The target was a metal-dependent transcriptional regulator from Deferribacterales, possibly a single domain of it.

Target sequence: MSNKLTMNMEDYLEAIFIILKDNPVARVTEIADRLGVKKSSVTNALKLLADKRLINYDRYSHITLTEEGEKYASEIYHKHTTLTKFLVEILCVDRKRAEENACRIEHVIDKDIFDKFERFLSFFMKNDKECLNVKEFINKEKNNK

Starting antibody Fv, with its heavy chain (HC) and light chain (LC) each numbered sequentially: VH: EVQLVESGGGLVQPGGSLRLSCAASEFTLSEYEMSWVRQAPGKGLEWVSVIGISGGTRYADSVKGRFTISRDNSKNTLYLQMNSLRAEDTGVYYCARTGDGGFDYWGQGTLVTVSS VL: DIQMTQSPSSLSASVGDRVTITCQASQDVYYHLNWYQQKPGKAPKLLIFDATTLHTGVPSRFSASGSGTDFTFTISSLQPEDIATYYCHQSLFPPETFGQGTRLEIK

A model of the two together, with the target as the first chain:
């Protein structure tokens, strides 16, 4: 609650989390490349994230997450992966398109609605269903039109 | 028939070096996150290192600065360069592929013994 | 770092018994929790990923539940071939960590 971020700032925090999964530090260039933004925009975002105590920013411009930053970023990442999995596994969406759309949805979805998405995904996956049933549903929709 | 085959293990003196190889077949190694996981005799599993799809790397604190994970995409092979080996590095080393979740394929492992 | 505490460390059960193993994470790992079977002298084998999803080819007697910090792995009717050590594993954020393992024996 006290550390609410804008959608744009959440993108920066998530990018840092993802980079740190396979790098000991994140750097401005890597963040800029991943997000497709200017380095100056990254530098400004990093100042805000540091002011909110979500990142550590050393004198060599190496970025890591604080404990609070890691928890916040992991929550955003969880929404991203869950929505991506929903689109791929239930709706048969191509993974690249699924990730792009999950990235747009993850910032705006209310938590209680997201919890319903998560519960439905869990139910669907427990039944070991391929998206064949979704394909049949999509075909029925086309035929009814 | 995804396969991962480790090699390069053996007996080595403390302070010595070894290079482990993991040959991958039936999939393109560079399209997956790849890890090394080790197991000391009679002990549990310990994650050692990862190389991501874009080539970034991370290491467990116990091996940082001594071990280097790498890959050669033209040979579809993962490597672990182990320097300054210690007795506590003794164990079976597995290469593992990250699937949709967890490590979906593992090699058979290669034994590294560091005599003290 | 995220610590994984697995319980029990060992257990012995009869063929046909229901077996339950638990795993607790020191912080929220959401559904990024996986289960492996390792038979003596063999590499680990993925059984369950994303907390509850059965990996392809894994018998339906294996199941798991939980999310967040508390996870349960169940064998509904123990078979002789299930003798193994079982591990939980968090894959949310490095260092990735495993539980200490549960050695399962058949009476």

All structures and binding outcomes here were predicted by computation, and none came from an assay.

The first design combined LC Tyr30→Phe in CDR-L1 with LC Thr52→Tyr in CDR-L2, and predicted binding improved relative to the starting Fv. LC Phe30 lay against the same helical target residues as the tyrosine had, Ser74, Glu75 and His78, so the hydroxyl appeared dispensable. LC Tyr52 kept the threonine's contact with target Lys126 and also reached Ser122. That extra coverage was a plausible source of the gain, although neither substitution was tested alone. This design became the template, the best so far and the basis for further changes.

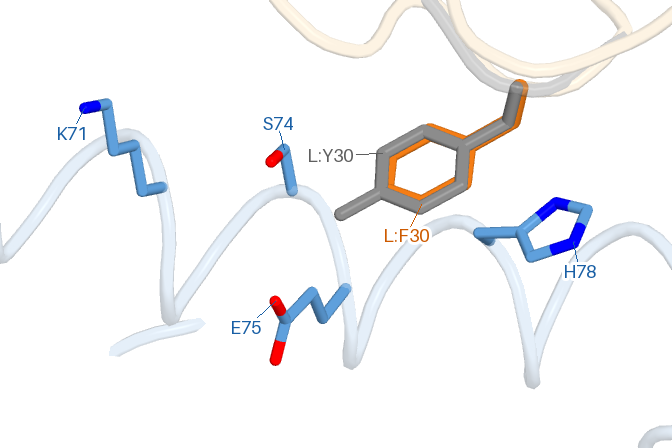
LC Tyr30→Phe beside target Lys71, Ser74, Glu75 and His78, with the old side chain gray, the new one orange and target residues blue. Only one of the repeated predictions is pictured each time, with dashes for its possible hydrogen bonds; a bond that most other predictions lack is treated as absent in the text.

Incorporating HC Gly56→Asn and LC Tyr52→Asp was predicted to reduce affinity sharply. In CDR-H2, HC Asn56 pressed against target Asp22 and Asn23, which the glycine had only grazed. LC Asp52 formed a hydrogen bond to target Ser122 and still touched Lys126. These contacts did not explain the loss, but a short, charged side chain may have covered the helix less well than a ring, or the HC loop may have needed glycine's flexibility. The template was retained.

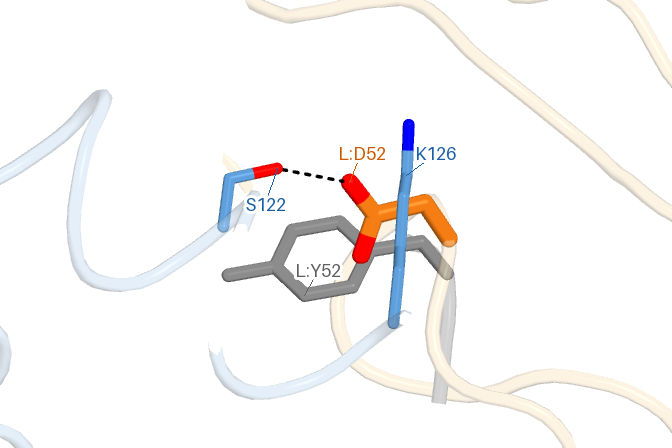
LC Tyr52→Asp beside target Ser122 and Lys126.

LC Gln27→Val with LC Phe93→Leu was expected to leave binding about as it was. LC Gln27 had only brushed target Glu70, and valine made no lasting contact. In CDR-L3, LC Leu93 kept the phenylalanine's contacts with target Phe17 and Glu70 but lost Leu20 and Lys21. Meanwhile, HC Arg58 left target Asn23, HC Val50 met Asp22, and HC Glu33 came near that same acidic residue. A smaller hydrophobic side chain thus seemed tolerable at LC position 93, but neither substitution was kept.

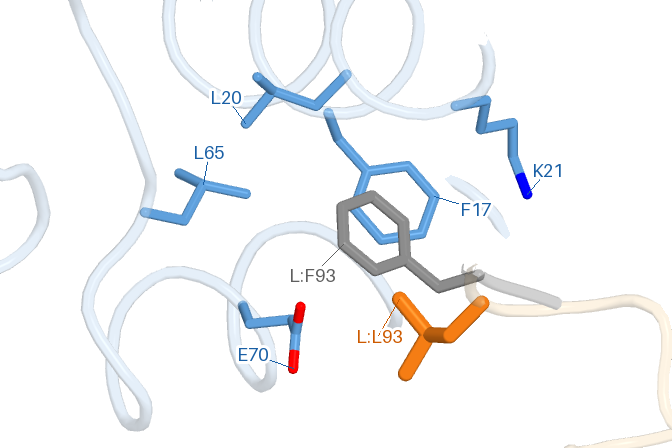
LC Phe93→Leu among target Phe17, Leu20, Lys21, Leu65 and Glu70.

With HC Arg58→Tyr and LC Tyr31→His, the binder was judged likely to bind the target far worse. No reliable complex emerged, so only the old contacts could be examined. HC Arg58, in CDR-H2, had hydrogen-bonded to the backbone of target Leu20 and lain along Lys21, Asp22 and Asn23. LC Tyr31, in CDR-L1, had rested on target His78 and Thr82 and hydrogen-bonded to Thr81 and Thr82. Two well-connected residues changed at once, and the loss could not be assigned to either. The template stayed.

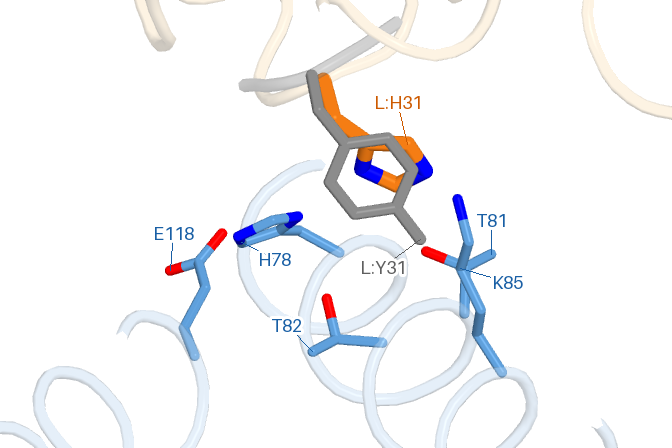
LC Tyr31→His, overlaid on the template's pose, near target His78, Thr81, Thr82, Lys85 and Glu118.

Given HC Ser54→Arg and HC Arg58→Ile, the model expected greatly diminished binding. HC Ile58 still touched target Asp22 and Asn23 but lost Lys21 and the bond to the Leu20 backbone, since a hydrocarbon side chain cannot donate a hydrogen bond. HC Ser54 had scarcely reached target Asp22, whereas arginine there brought a positive charge close to target Arg34. The missing bond and the repulsion could both have contributed, and the design was dropped.

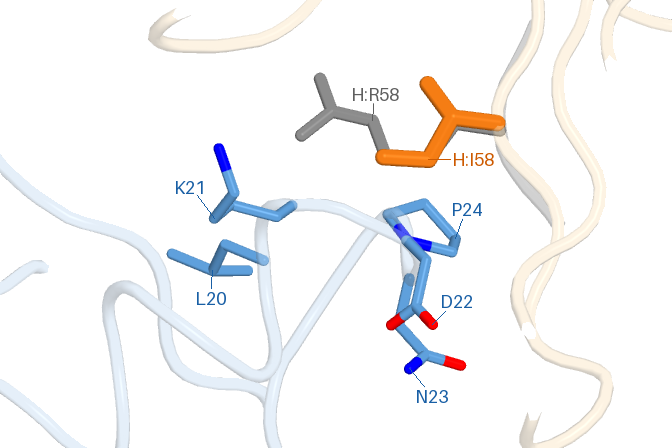
HC Arg58→Ile beside the target stretch from Leu20 to Pro24.

For HC Thr57→Val with LC Phe30→Leu, the prediction was binding much weaker than the template's. The binder could not be placed with confidence. HC Thr57 had formed a backbone-to-backbone hydrogen bond with target Asp22. Valine could in principle make that bond too, so any harm there was probably indirect, perhaps through the shape of the loop. Leucine lacked the flat face that LC Phe30 had presented to target Ser74, Glu75 and His78. Neither substitution went forward.

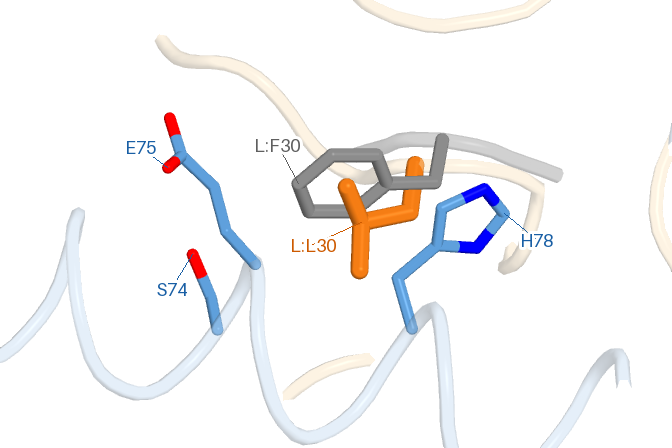
LC Phe30→Leu, overlaid on the template's pose, beside target Ser74, Glu75 and His78.

Introducing LC Tyr31→Pro and LC Pro94→Ala was predicted to lower affinity steeply, and it gave no dependable pose. LC Pro94, in CDR-L3, had leaned on target Lys21. At LC position 31, proline removed the ring and hydroxyl that had been available to target His78, Thr81 and Thr82. Proline also restricts the backbone and lacks an amide hydrogen, so it may have distorted CDR-L1. The template was unchanged.

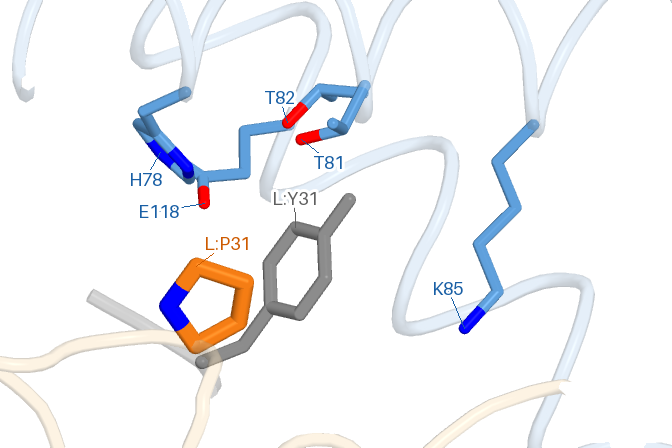
LC Tyr31→Pro, overlaid on the template's pose, near target His78, Thr81, Thr82, Lys85 and Glu118.

LC Val29→Ile together with LC Pro94→Ala was expected to improve binding. Neither residue at LC position 29 made steady contact with the target, and LC Ala94 only skimmed target Leu20 and Lys21, so the benefit seemed indirect. LC Tyr31 gained target Glu118, LC His32 exchanged its contact with Thr81 for a hydrogen bond to His78, and HC Val50 met Asp22. In turn, HC Arg58 lost target Asn23 and LC Phe93 lost Leu20. The loops may have settled into a better fit. Alanine's acceptability here also pointed to LC Pro31 as the likelier problem in the previous design. This design became the template.

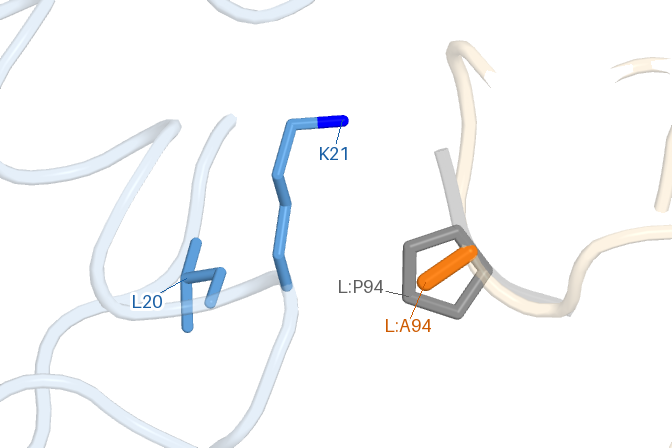
LC Pro94→Ala beside target Leu20 and Lys21.

A binder carrying HC Arg58→Glu and LC Ala94→Glu was predicted to bind far worse. No trustworthy complex was obtained. Glutamate could not replace HC Arg58 as a hydrogen-bond donor to the target Leu20 backbone, and it put a negative charge where arginine had touched target Asp22. LC Glu94 added another acid near the same stretch, and the nearby target Lys21 apparently did not compensate. Both were discarded.

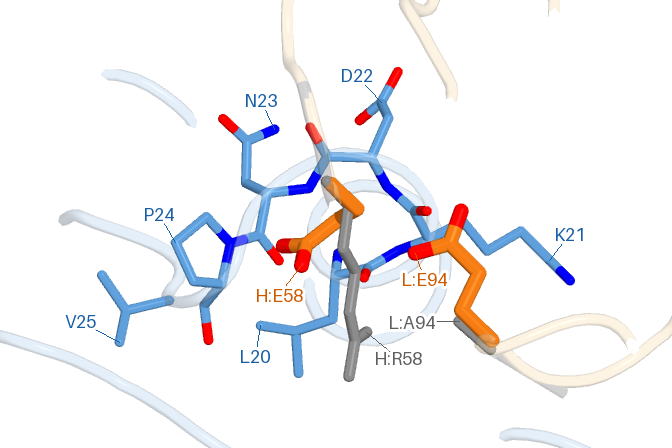
HC Arg58→Glu and LC Ala94→Glu, overlaid on the template's pose, beside target Leu20 through Val25.

Given HC Glu33→Pro in CDR-H1 and LC Glu96→Thr in CDR-L3, the model expected improved binding. Neither position touched the target steadily before or after, so direct contacts offered no explanation. Both substitutions removed a negative charge, however, and HC Glu33 had approached target Asp22 in an earlier design. Reduced repulsion was therefore one possibility, and better-organized loops another. Both were carried into the new template.

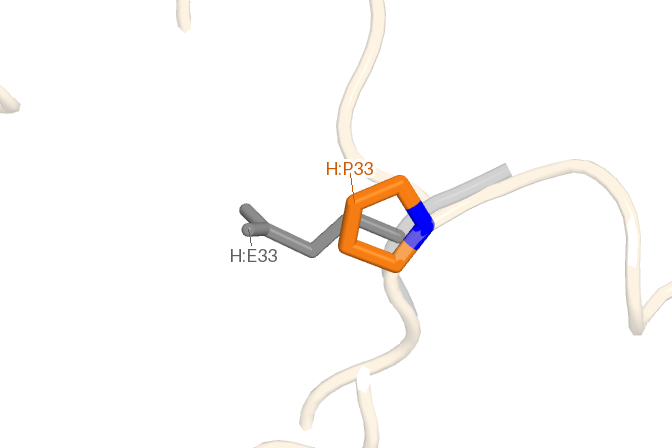
HC Glu33→Pro, with no target residue near enough to be drawn.

The pair HC Gly52→Ala and LC Ala94→Thr weakened predicted binding relative to the template. Locally, both added contact: HC Ala52 sat against target Asp22, which glycine had hardly reached, and LC Thr94 touched target Lys21 and hydrogen-bonded to its backbone. Elsewhere, LC Thr53 lost a hydrogen bond to target Lys85, and HC Asp100 came near the like-charged target Glu89. Added bulk at one end of the interface may have shifted the binder at the other. The template was kept.

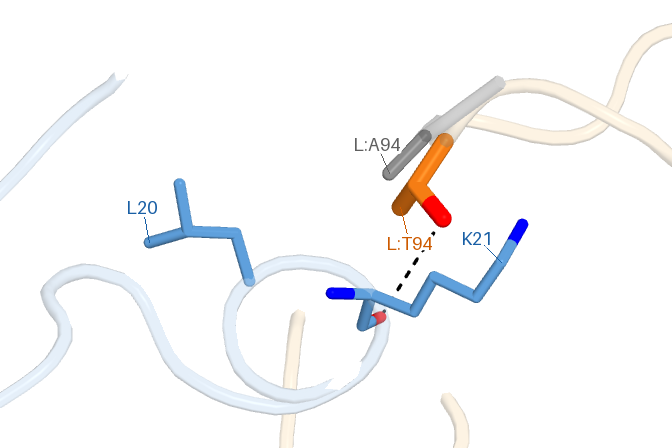
LC Ala94→Thr beside target Leu20 and Lys21.

Incorporating LC Phe30→Met and LC Tyr31→Ile was predicted to reduce affinity greatly. LC Met30 retained the contacts with target Ser74, Glu75 and His78. LC Ile31 kept only target His78, losing Glu118 and all interaction with Thr82, including the hydrogen bonds. HC Asp100 gained a salt bridge to target Arg95, and LC Leu92 reached Ser74, but these did not offset the loss. Removing both neighboring rings may have left a poorer fit to the helix, and the design was set aside.

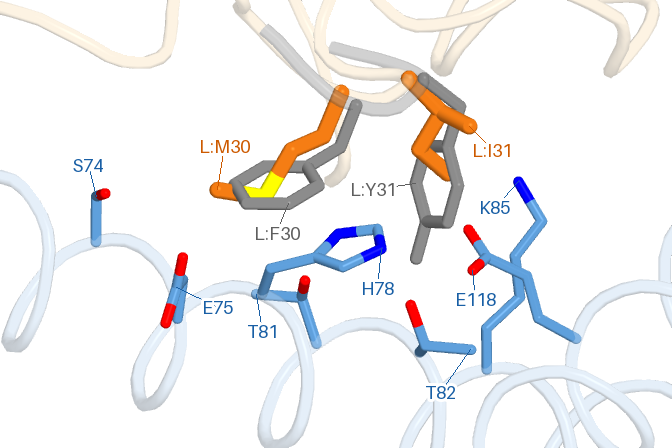
LC Tyr31→Ile and LC Phe30→Met near target Ser74, Glu75, His78, Thr82 and Glu118.

HC Ile53→Glu with LC Tyr31→Asn was expected to leave binding essentially unchanged. HC position 53 remained at the fringe of target Asp22. LC Asn31 lost target Thr82 and Glu118 and only grazed His78, yet LC His32 picked up Tyr77 and Thr81, and HC Asp100 again paired with Arg95. LC Tyr31 was therefore not indispensable, despite its many contacts. A small polar replacement, with LC Phe30 still present, may have let other residues compensate. With no gain, the template stood.

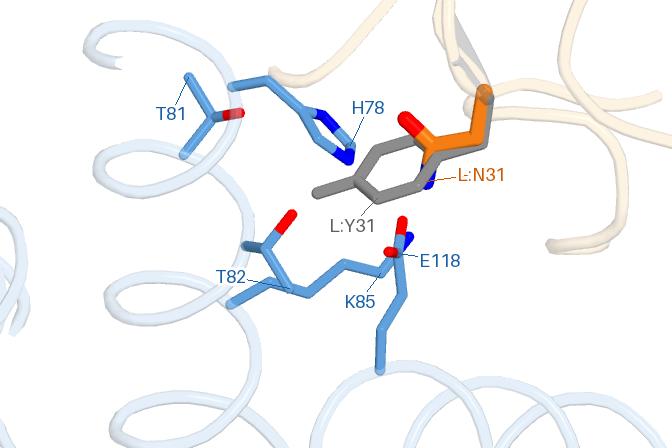
LC Tyr31→Asn near target His78, Thr81, Thr82, Lys85 and Glu118.

With HC Gly52→Arg and HC Gly56→Asp, the binder was judged likely to bind much worse. Both glycines had lain just within reach of target Asp22. HC Arg52 formed a salt bridge with it, but HC Asp56 pressed a like charge against it. Although LC Ala94 gained target Lys21, HC Thr57 lost its backbone bond to Asp22, HC Val50 lost Asp22, LC Thr53 lost Met125, and HC Asp100 approached Glu89. As with the earlier replacements of these glycines, larger side chains seemed to disturb a close fit. Neither was adopted.

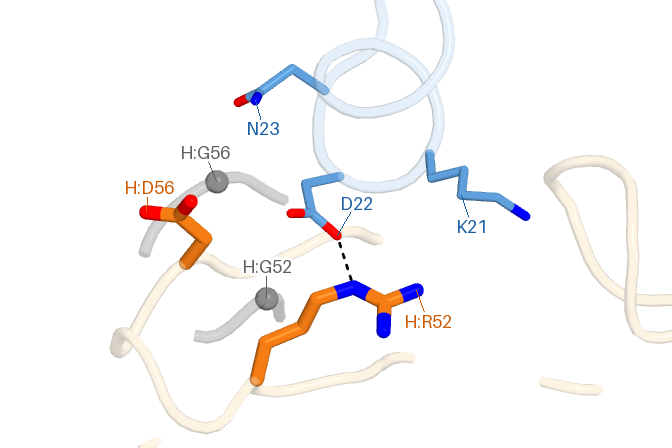
HC Gly56→Asp and HC Gly52→Arg around target Lys21, Asp22 and Asn23.

Given HC Arg58→Tyr and LC Asp50→Tyr, the model expected severely diminished binding. The binder found no convincing position on the target. The substitutions removed the arginine that had bonded to the target Leu20 backbone and the CDR-L2 aspartate that had formed a salt bridge with target Lys85. Tyrosine is bulky and uncharged, and was probably a poor stand-in at one or both sites. The template remained.

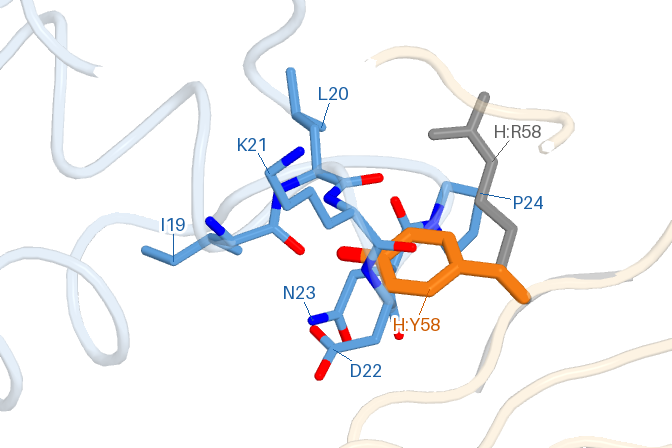
HC Arg58→Tyr, overlaid on the template's pose, beside target Ile19 through Pro24.

For LC Tyr31→Asn with LC Leu92→Arg, the prediction was binding far weaker than the template's, again without a reliable pose. LC Leu92 had nestled against target Phe17 and Tyr77 while its backbone hydrogen-bonded to Lys21. Because LC Asn31 had been tolerated earlier, albeit with a different partner substitution, suspicion fell mainly on the arginine. Its long, charged side chain probably suited this hydrophobic patch beside a lysine poorly. The design was not kept.

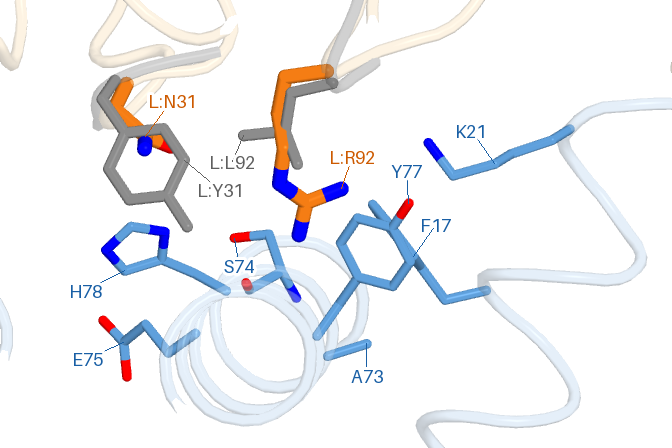
LC Leu92→Arg and LC Tyr31→Asn, overlaid on the template's pose, near target Phe17, Lys21, Tyr77 and His78.

The best design overall carried HC Glu33→Pro together with LC Val29→Ile, Tyr30→Phe, Thr52→Tyr, Pro94→Ala and Glu96→Thr. It was predicted to bind far better than the starting Fv, through a confidently modelled interface.

Final sequence: VH: EVQLVESGGGLVQPGGSLRLSCAASEFTLSEYPMSWVRQAPGKGLEWVSVIGISGGTRYADSVKGRFTISRDNSKNTLYLQMNSLRAEDTGVYYCARTGDGGFDYWGQGTLVTVSS VL: DIQMTQSPSSLSASVGDRVTITCQASQDIFYHLNWYQQKPGKAPKLLIFDAYTLHTGVPSRFSASGSGTDFTFTISSLQPEDIATYYCHQSLFAPTTFGQGTRLEIK

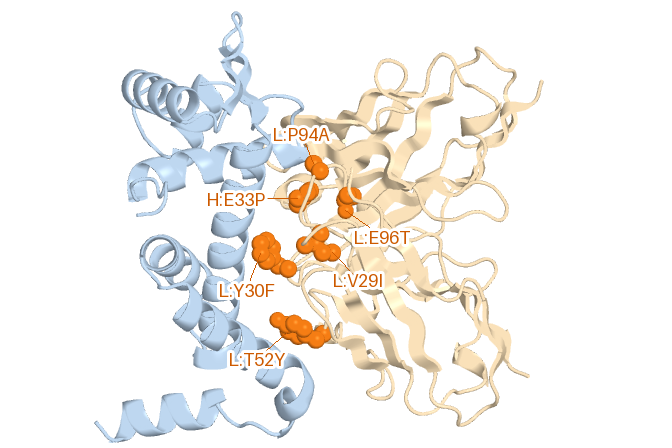
The final complex, with the target pale blue, the binder pale orange and side chains that differ from the start shown as orange spheres.

Since substitutions came in pairs, the preferences at single positions remained inferences. Around target Leu20 to Asn23, the predictions favored a close backbone approach: HC Thr57 bonded to Asp22, HC Val50 beside it, HC Arg58 donating a hydrogen bond to Leu20, and glycines at HC positions 52 and 56. Every design that replaced that arginine or either glycine fared worse. At target Phe17 and Tyr77, they favored hydrophobic side chains, with leucine at LC position 92 and phenylalanine or leucine at LC position 93, alongside a small alanine at LC position 94.

Along target Ser74 to Thr82, the predictions favored an aromatic ring at LC position 30, LC His32 bonded to His78, and tyrosine at LC position 31, though asparagine could be tolerated there. Target Lys85 was matched by LC Asp50 and Thr53, and the surface of Ser122, Met125 and Lys126 by the ring of LC Tyr52. The predictions generally disfavored crowding target Asp22, placing acids directly against it, and putting positive charge near target Arg34 or the Phe17 patch. They also gave no reason to accept a new hydrogen bond or salt bridge at the cost of the existing fit.